Mutating a Minibinder Against a DUF7793 Domain

A lone tryptophan, set in a helix near other hydrophobic side chains and flanked by lysines and an arginine, marked the binding site on a DUF7793 domain-containing protein from Maribellus. The structures described here were computed, and each verdict came from a predicted interface, with no affinity ever measured.

Target sequence: MKEQIKISKISENEYLVGNNITSLMNPNTILVEAVGDQTDELALALKKVCEQLAAPVTGKINYLIDLNRCGKNSKKARATWIEMNSQERTSFVALYGLHPVAKVLATFIMGASGKKNFRFFNRREEALVWLTQMNGTINND

Starting binder sequence: MSDSSERESKILMLFLLQVIDLFSELPDDDDAEDIKEEQIQKLIRRIGDVLPKVEGKGPKDDDDIDDEIEEVLKKIIWELFNK

Modelled complex:
Amino acid sequence: MKEQIKISKISENEYLVGNNITSLMNPNTILVEAVGDQTDELALALKKVCEQLAAPVTGKINYLIDLNRCGKNSKKARATWIEMNSQERTSFVALYGLHPVAKVLATFIMGASGKKNFRFFNRREEALVWLTQMNGTINND
Amino acid sequence: MSDSSERESKILMLFLLQVIDLFSELPDDDDAEDIKEEQIQKLIRRIGDVLPKVEGKGPKDDDDIDDEIEEVLKKIIWELFNK
């Protein structure tokens, strides 16, 4: 079943990629509101749009991911998300809107890892505070 | 710089994404059985026991790793909800 992905430019910093709402927020955070199933073609289109949104930004990119309406991810979509997270430009990733049980499991899994660039939140406002803190708290000279 | 750390991160993300998918696939059934906190803790322990085993199997194709994680998660859920 071949899927056509409609990409609509809403503004200079905002695109609709299928049903996903994707925007560049001040100054270096890309918001993705994931809506419905994330298919192979949708994930590839979203990656391209995120790269376009990131192009004028100097330095690293944070992601803010709204999972409230996210459906299933195809295998290729999961691989695509991992590829995006592995990019040198990707800094912090804040996710919110998980099912409460999934959030507990995800938090435990992340606590067992040495890599701490992900964090899960209940609400968008909490995630934004954290991303702002991460951008503002540079401990290295 | 750290290839093993990047591999571990990839496996971890696959686990996280599949956990997310599991709960997005659950119909919001009114089976009315809340998942009890005790069952959640057992699930956490089982995932913690299995995660290093998946990480330790050496490099495989990403599709194969993803399939293996799916099998492992299905087995854990089946074991926890059978008598």
């Amino acid at each position: 079943m071949k899927e056509q992905i409609k990409i609509s430019k809403i503004s200079e910093n905002e695109y609709l990629v299928g049903n996903n709402i994707t925007s560049l927020m001040n100054p270096n955070t890309i918001l993705v509101e994931a809506v419905g199933d994330q298919t192979d073609e949708l994930a590839l289109a979203l990656k391209k749009v995120c790269e376009q949104l990131a192009a004028p930004v100097t330095g690293k990119i944070n992601y803010l991911i709204d999972l409230n309406r996210c459906g299933k991810n195809s295998k290729k979509a999961r691989a695509t998300w991992i590829e995006m997270n592995s990019q040198e430009r990707t800094s912090f990733v804040a996710l919110y809107g998980l099912h409460p049980v999934a959030k507990v499991l995800a938090t435990f899994i992340m606590g067992a890892s040495g890599k701490k660039n992900f964090r899960f939140f209940n609400r968008r406002e909490e995630a934004l505070v954290w991303l702002t803190q991460m951008n503002g708290t540079i401990n290295n000279d | 710089m750290s290839d093993s750390s990047e591999r571990e991160s990839k496996i971890l993300m696959l686990f996280l994404l599949q956990v997310i998918d599991l709960f997005s696939e659950l119909p919001d059934d009114d089976d009315a059985e809340d998942i009890k906190e005790e069952q959640i803790q057992k699930l956490i322990r089982r995932i913690g026991d299995v995660l290093p085993k998946v990480e330790g199997k050496g490099p495989k194709d990403d599709d194969d790793i993803d399939d293996e994680i799916e099998e492992v998660l299905k087995k854990i859920i089946w074991e926890l909800f059978n008598k």

The 83-residue binder laid helix 1 across the site, beside that tryptophan, W81. Helix 3 met the target's hydrophobic stretch from V101 to I109, and acidic residues in helix 4 faced target K75 and R78. Each mutant was made from, and compared with, the best design so far, called the template. Mutated residues always belong to the binder, and the partners they touch belong to the target.

(1) The first mutant was E6D+D21A+I35V+I40G. In helix 1, E6 had no steady partner, while D21 hydrogen-bonded to N73 and formed a salt bridge with R78. Loop residue I35 and helix 3 residue I40 both touched V101. Computed binding fell steeply, and no reliable binding mode emerged. Removing a polar anchor while shrinking two hydrophobic side chains could explain this, though no single mutation could be blamed.

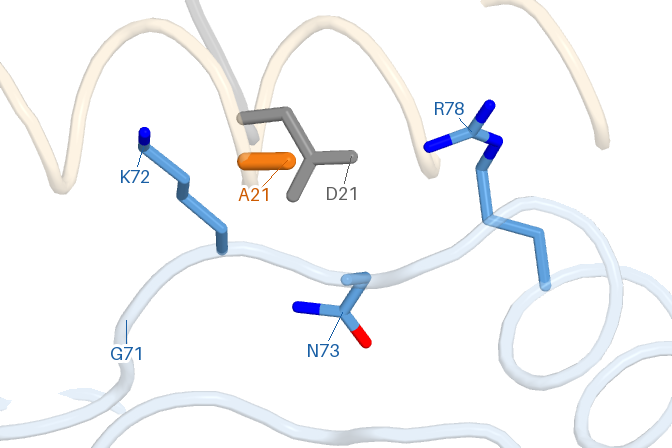
D21A near target G71, K72, N73 and R78, with the old side chain gray, the new one orange and target residues blue. These views use one predicted model apiece and draw its polar contacts as dashes; the text follows the consensus of the predictions, so the two can differ.

(2) F23V+E25Y+I40F+D67W altered three helices. F23 had covered H99, V101, A102 and L105, E25 had touched K72, I40 had met V101, and D67 had paired with K75. The combination was predicted to be very harmful, leaving the binder's placement uncertain. Valine probably could not span the phenylalanine's patch, and tryptophan could not replace a salt bridge.

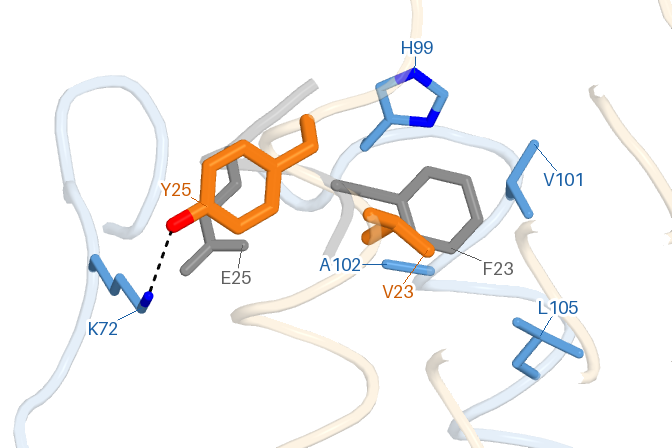
F23V+E25Y beside target K72, H99, V101, A102 and L105.

(3) L12Q+L51A replaced two leucines. L12, in helix 1, had rested against I109, M110 and S113, while L51, in helix 3, only grazed I109. Computed binding stayed about level, and the template was retained. Q12 hydrogen-bonded to S113, and A51 had no steady partner. Neither leucine seemed essential, although the new polar contact may have offset some lost packing.

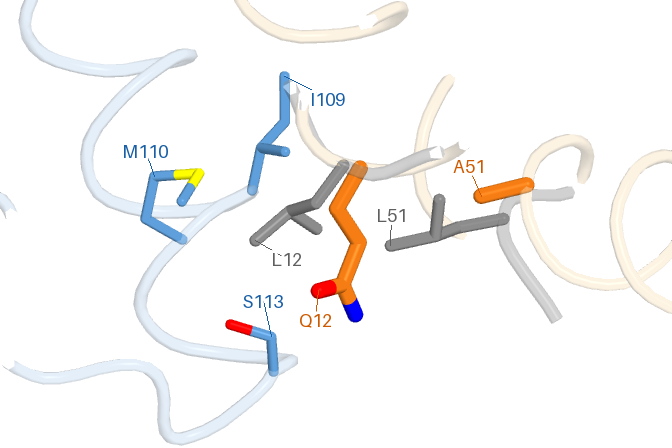
L12Q+L51A near target I109, M110 and S113.

(4) K10W+Q18T+F23L+E25D lay entirely within helix 1, where the original residues touched I82, R78, the H99–L105 patch and K72, respectively. Computed binding dropped sharply, with no dependable model of the complex. Three side chains had become shorter and may have lost their reach, but their effects could not be separated from that of the bulky tryptophan.

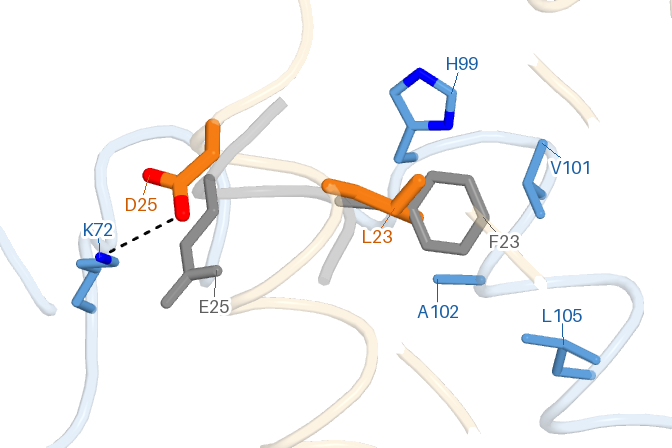
F23L+E25D with target K72, H99, V101, A102 and L105.

(5) L12A+I20H trimmed the leucine beside I109, M110 and S113 and replaced a helix 1 isoleucine that touched L98. Computed binding went up, and this mutant became the template. H20 kept the L98 contact, reached C70 and hydrogen-bonded to the backbone of G71, while A12 touched K116. Histidine plausibly suited this loop by offering both a flat packing surface and polar atoms, though the gain belonged to the pair.

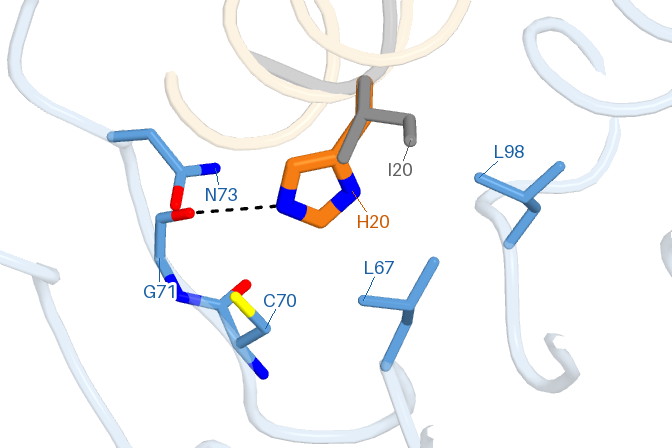
I20H among target L67, C70, G71, N73 and L98.

(6) L16F enlarged a central helix 1 residue that lay against A106, I109, M110 and F118. The mutation was predicted to be helpful and was carried forward. F16 gave up I109 but added L67, L95, L98 and F120, while binder H20 lost its contact with target L98. The ring apparently filled a hydrophobic pocket, partly lined by target strands, more completely than leucine had.

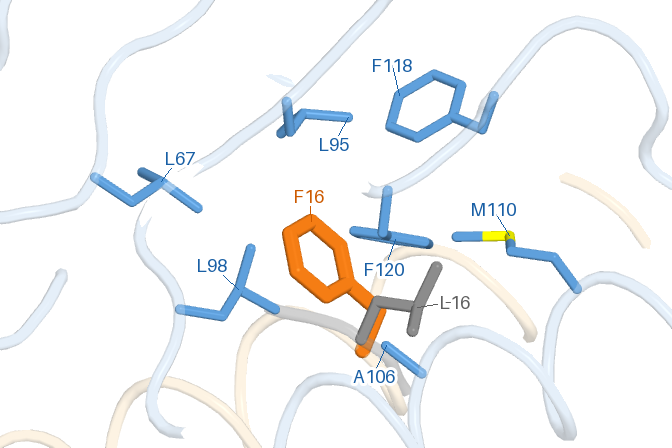
L16F surrounded by target L67, L95, L98, A106, M110, F118 and F120.

(7) Next came A12S+F16W+L17S+E25K. A12 had skimmed I109, M110 and S113, F16 had occupied the pocket, L17 had leaned on R78 and W81, and E25 had formed a salt bridge with K72. Computed binding went far down, and the complex could not be modelled with confidence. Tryptophan may have overfilled the pocket, but serine at 17 also removed hydrophobic surface, and lysine at 25 introduced a potentially repulsive charge.

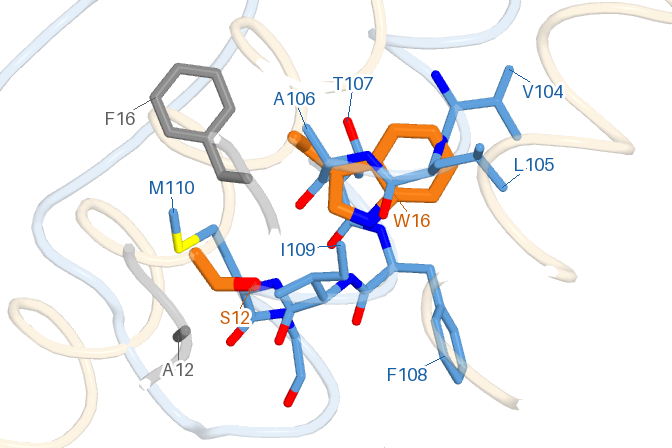
F16W+A12S laid onto the earlier design's pose, with target residues V104 through G111.

(8) In F15S+F23Y+L43F+D67Q, the original partners were I109 for F15, the H99–L105 patch for F23, L105 for L43 and K75 for D67. A large decline in computed binding followed. S15 only brushed L105, Y23 lost A102 and L105, F43 shifted to V101, and Q67 made a hydrogen bond in place of the salt bridge. Poorer coverage of target L105 and I109 was a likely contributor.

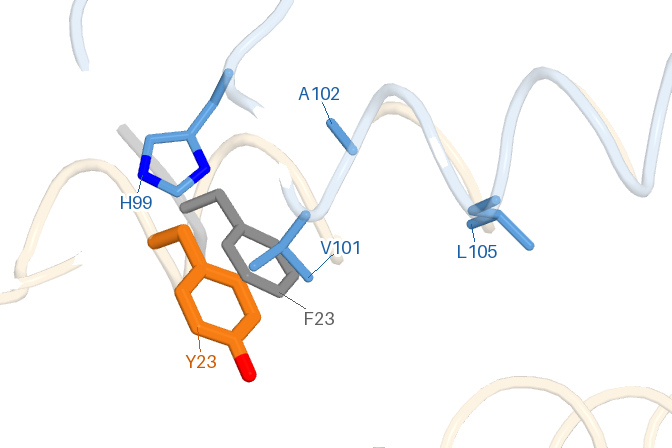
F23Y beside target H99, V101, A102 and L105.

(9) I40T put a smaller, polar side chain in helix 3, where isoleucine had touched V101. It was predicted to be harmful. T40 met V104 instead, and binder F15 lost target I109. Threonine retained the branched shape, so the result suggested that this position needed isoleucine's extra length or hydrophobicity.

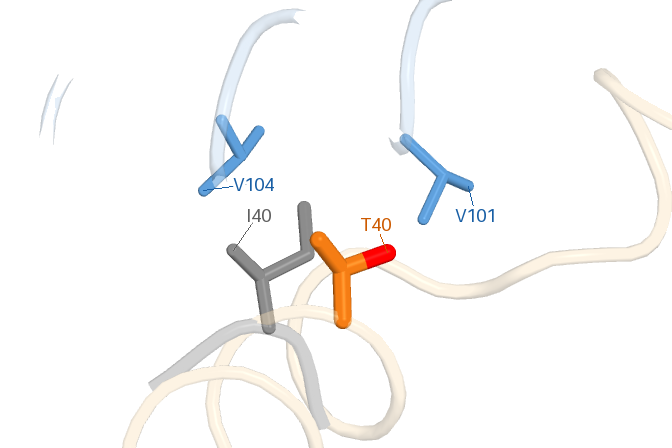
I40T near target V101 and V104.

(10) M13F+L17F introduced rings one helical turn apart. M13 had touched I82, N85, K115 and F118, and L17 had touched R78 and W81. Computed binding went down substantially. Both rings met W81 and F17 reached L95, but F13 lacked the N85 and K115 contacts, and binder F16 lost target M110 and F118. The added bulk may have unseated F16 from its pocket.

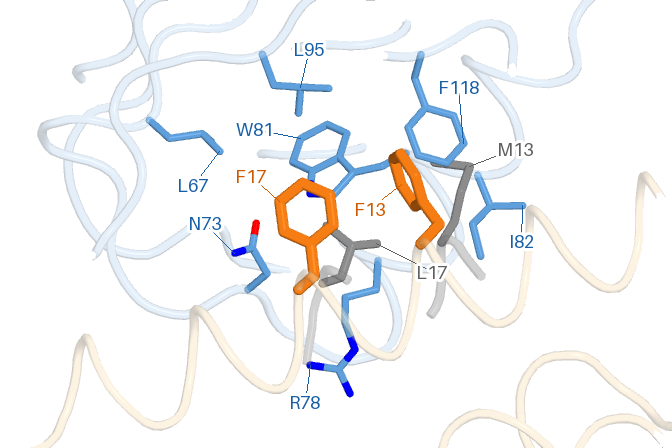
M13F+L17F among target L67, N73, R78, W81, I82, L95 and F118.

(11) F23L was tested alone, replacing the ring that covered H99, V101, A102 and L105. The prediction marked it as strongly harmful. L23 retained the first three partners but missed L105, and binder F16 lost target L95. Hydrophobicity alone seemed insufficient here: since tyrosine had also missed L105, the patch probably suited phenylalanine's particular shape. This mutation may also have contributed to the decline in mutant 4.

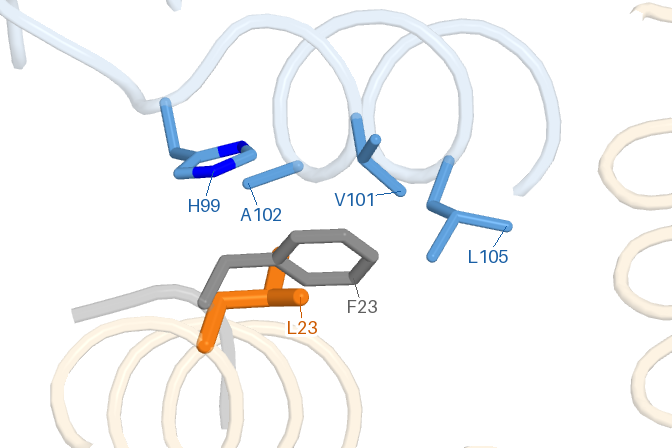
F23L against target H99, V101, A102 and L105.

(12) E8F+K10F+L17F+E25T changed helix 1 residues that had grazed S113, touched I82, leaned on R78 and W81, and paired with K72, respectively. Computed binding fell a long way. All four replacements still touched the target, but the K72 salt bridge disappeared, and binder M13 and F16 lost target F118 and M110, respectively. The echo of mutant 10 cast suspicion on L17F without isolating it.

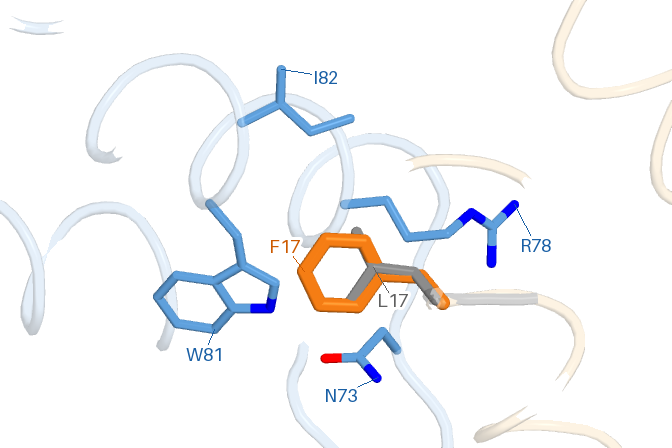
L17F near target N73, R78, W81 and I82.

(13) F15L+E25G replaced the ring touching I109 and the glutamate paired with K72. Together they lowered computed binding. L15 moved to L105, and G25 scarcely reached K72. The lost ring or salt bridge could have been responsible, as could glycine's tendency to destabilize a helix.

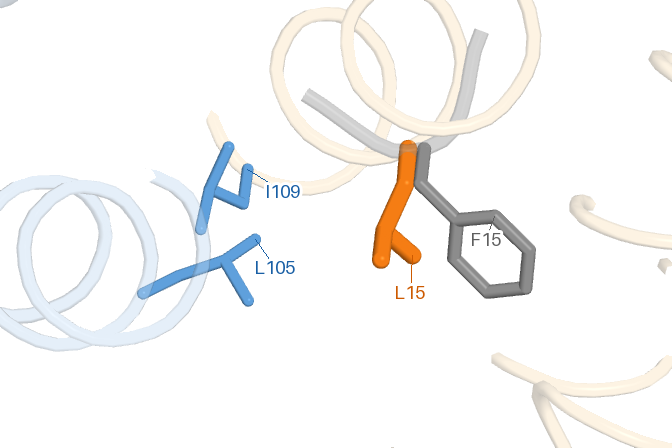
F15L beside target L105 and I109.

(14) M13S+D21N+F23M+P52V changed the methionine spanning I82, N85, K115 and F118, the aspartate bound to N73 and R78, the ring on the H99–L105 patch, and a helix 3 proline with no steady partner. The set was predicted to be very harmful. S13 kept only I82, and M23 only H99 and V101. N21 preserved the hydrogen bond to the N73 backbone but lost the salt bridge, while V52 stayed clear of the target. Reduced packing at 13 and 23 offered a plausible explanation.

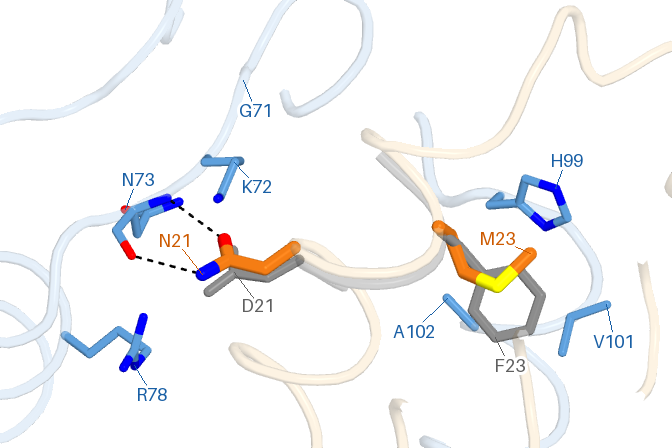
D21N+F23M with target G71, K72, N73, R78, H99, V101 and A102.

(15) S5Q+Q18N+D21N+V72E combined two positions without steady contacts, in helices 1 and 4, with changes to Q18, which touched R78, and D21, which bound N73 and R78. Computed binding rose, and all four mutations entered the template. Q5 and E72 gained no partners, N18 still touched R78, and N21 kept the N73 backbone bond without the salt bridge. These contacts did not explain the gain, but they suggested that position 21 could do without its charge.

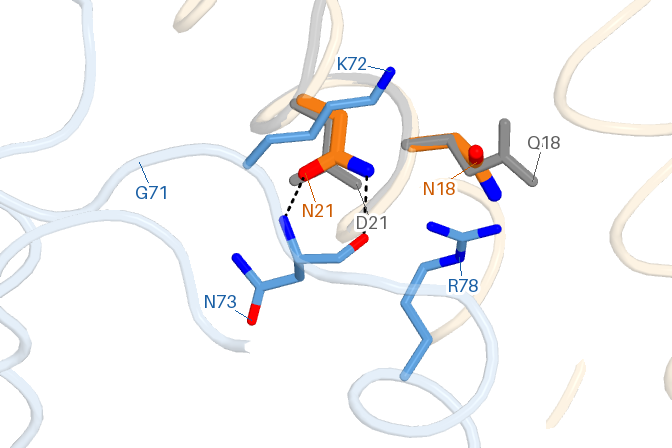
D21N+Q18N near target G71, K72, N73 and R78.

(16) F16H+I35Y+L51N+D66Y replaced the pocket phenylalanine, the loop residue on V101, a leucine grazing I109 and S113, and a helix 4 aspartate paired with R78. Computed binding dropped severely, and no trustworthy pose was found. Burying polar histidine in the hydrophobic pocket was a likely cost, as was losing the salt bridge, though neither was tested alone.

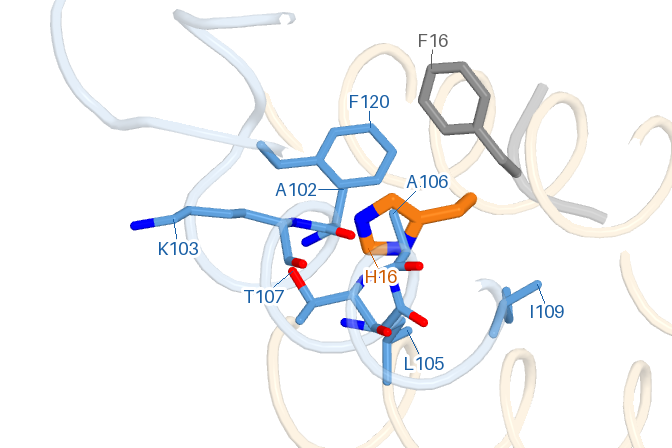
F16H laid onto the earlier design's pose, with target A102, K103, L105, A106, T107, I109 and F120.

The best design was mutant 15, carrying S5Q+L12A+L16F+Q18N+I20H+D21N+V72E. Its interface was modelled with confidence, and its computed binding was far above that of the starting binder.

Final binder sequence: MSDSQERESKIAMLFFLNVHNLFSELPDDDDAEDIKEEQIQKLIRRIGDVLPKVEGKGPKDDDDIDDEIEEELKKIIWELFNK

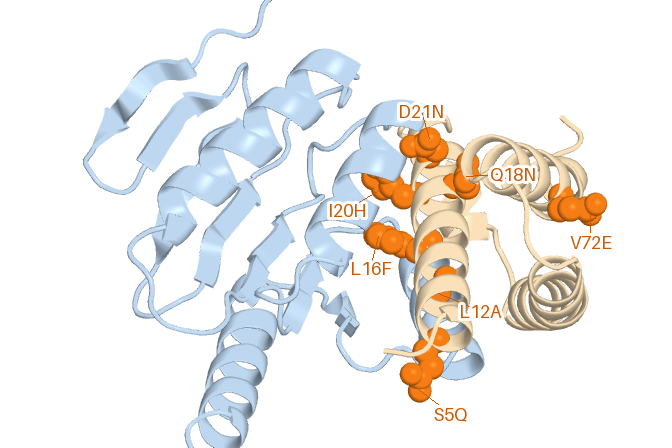
The final complex, with the target pale blue, the binder pale orange and side chains that differ from the start as orange spheres.

For this target, the predictions favored an interface carried by helix 1, with phenylalanine at binder position 16 in the pocket around target L95, F118 and F120, and another at 23 across target H99, V101, A102 and L105. Isoleucine at binder position 40 was preferred to threonine beside target V101. Single mutations supported these three choices.

Combined mutations gave weaker support for binder M13 and L17 beside target W81, binder F15 against target I109, and polar residues at 20 and 21 able to hydrogen-bond to the target backbone at G71 and N73. The best design also kept binder E25, D66 and D67 opposite target K72, R78 and K75, while position 12 tolerated small or polar residues. The changes to avoid, as far as the predictions showed, were replacing either main phenylalanine, crowding rings into 13 and 17, and shrinking the hydrophobic side chains that covered target V101 through I109.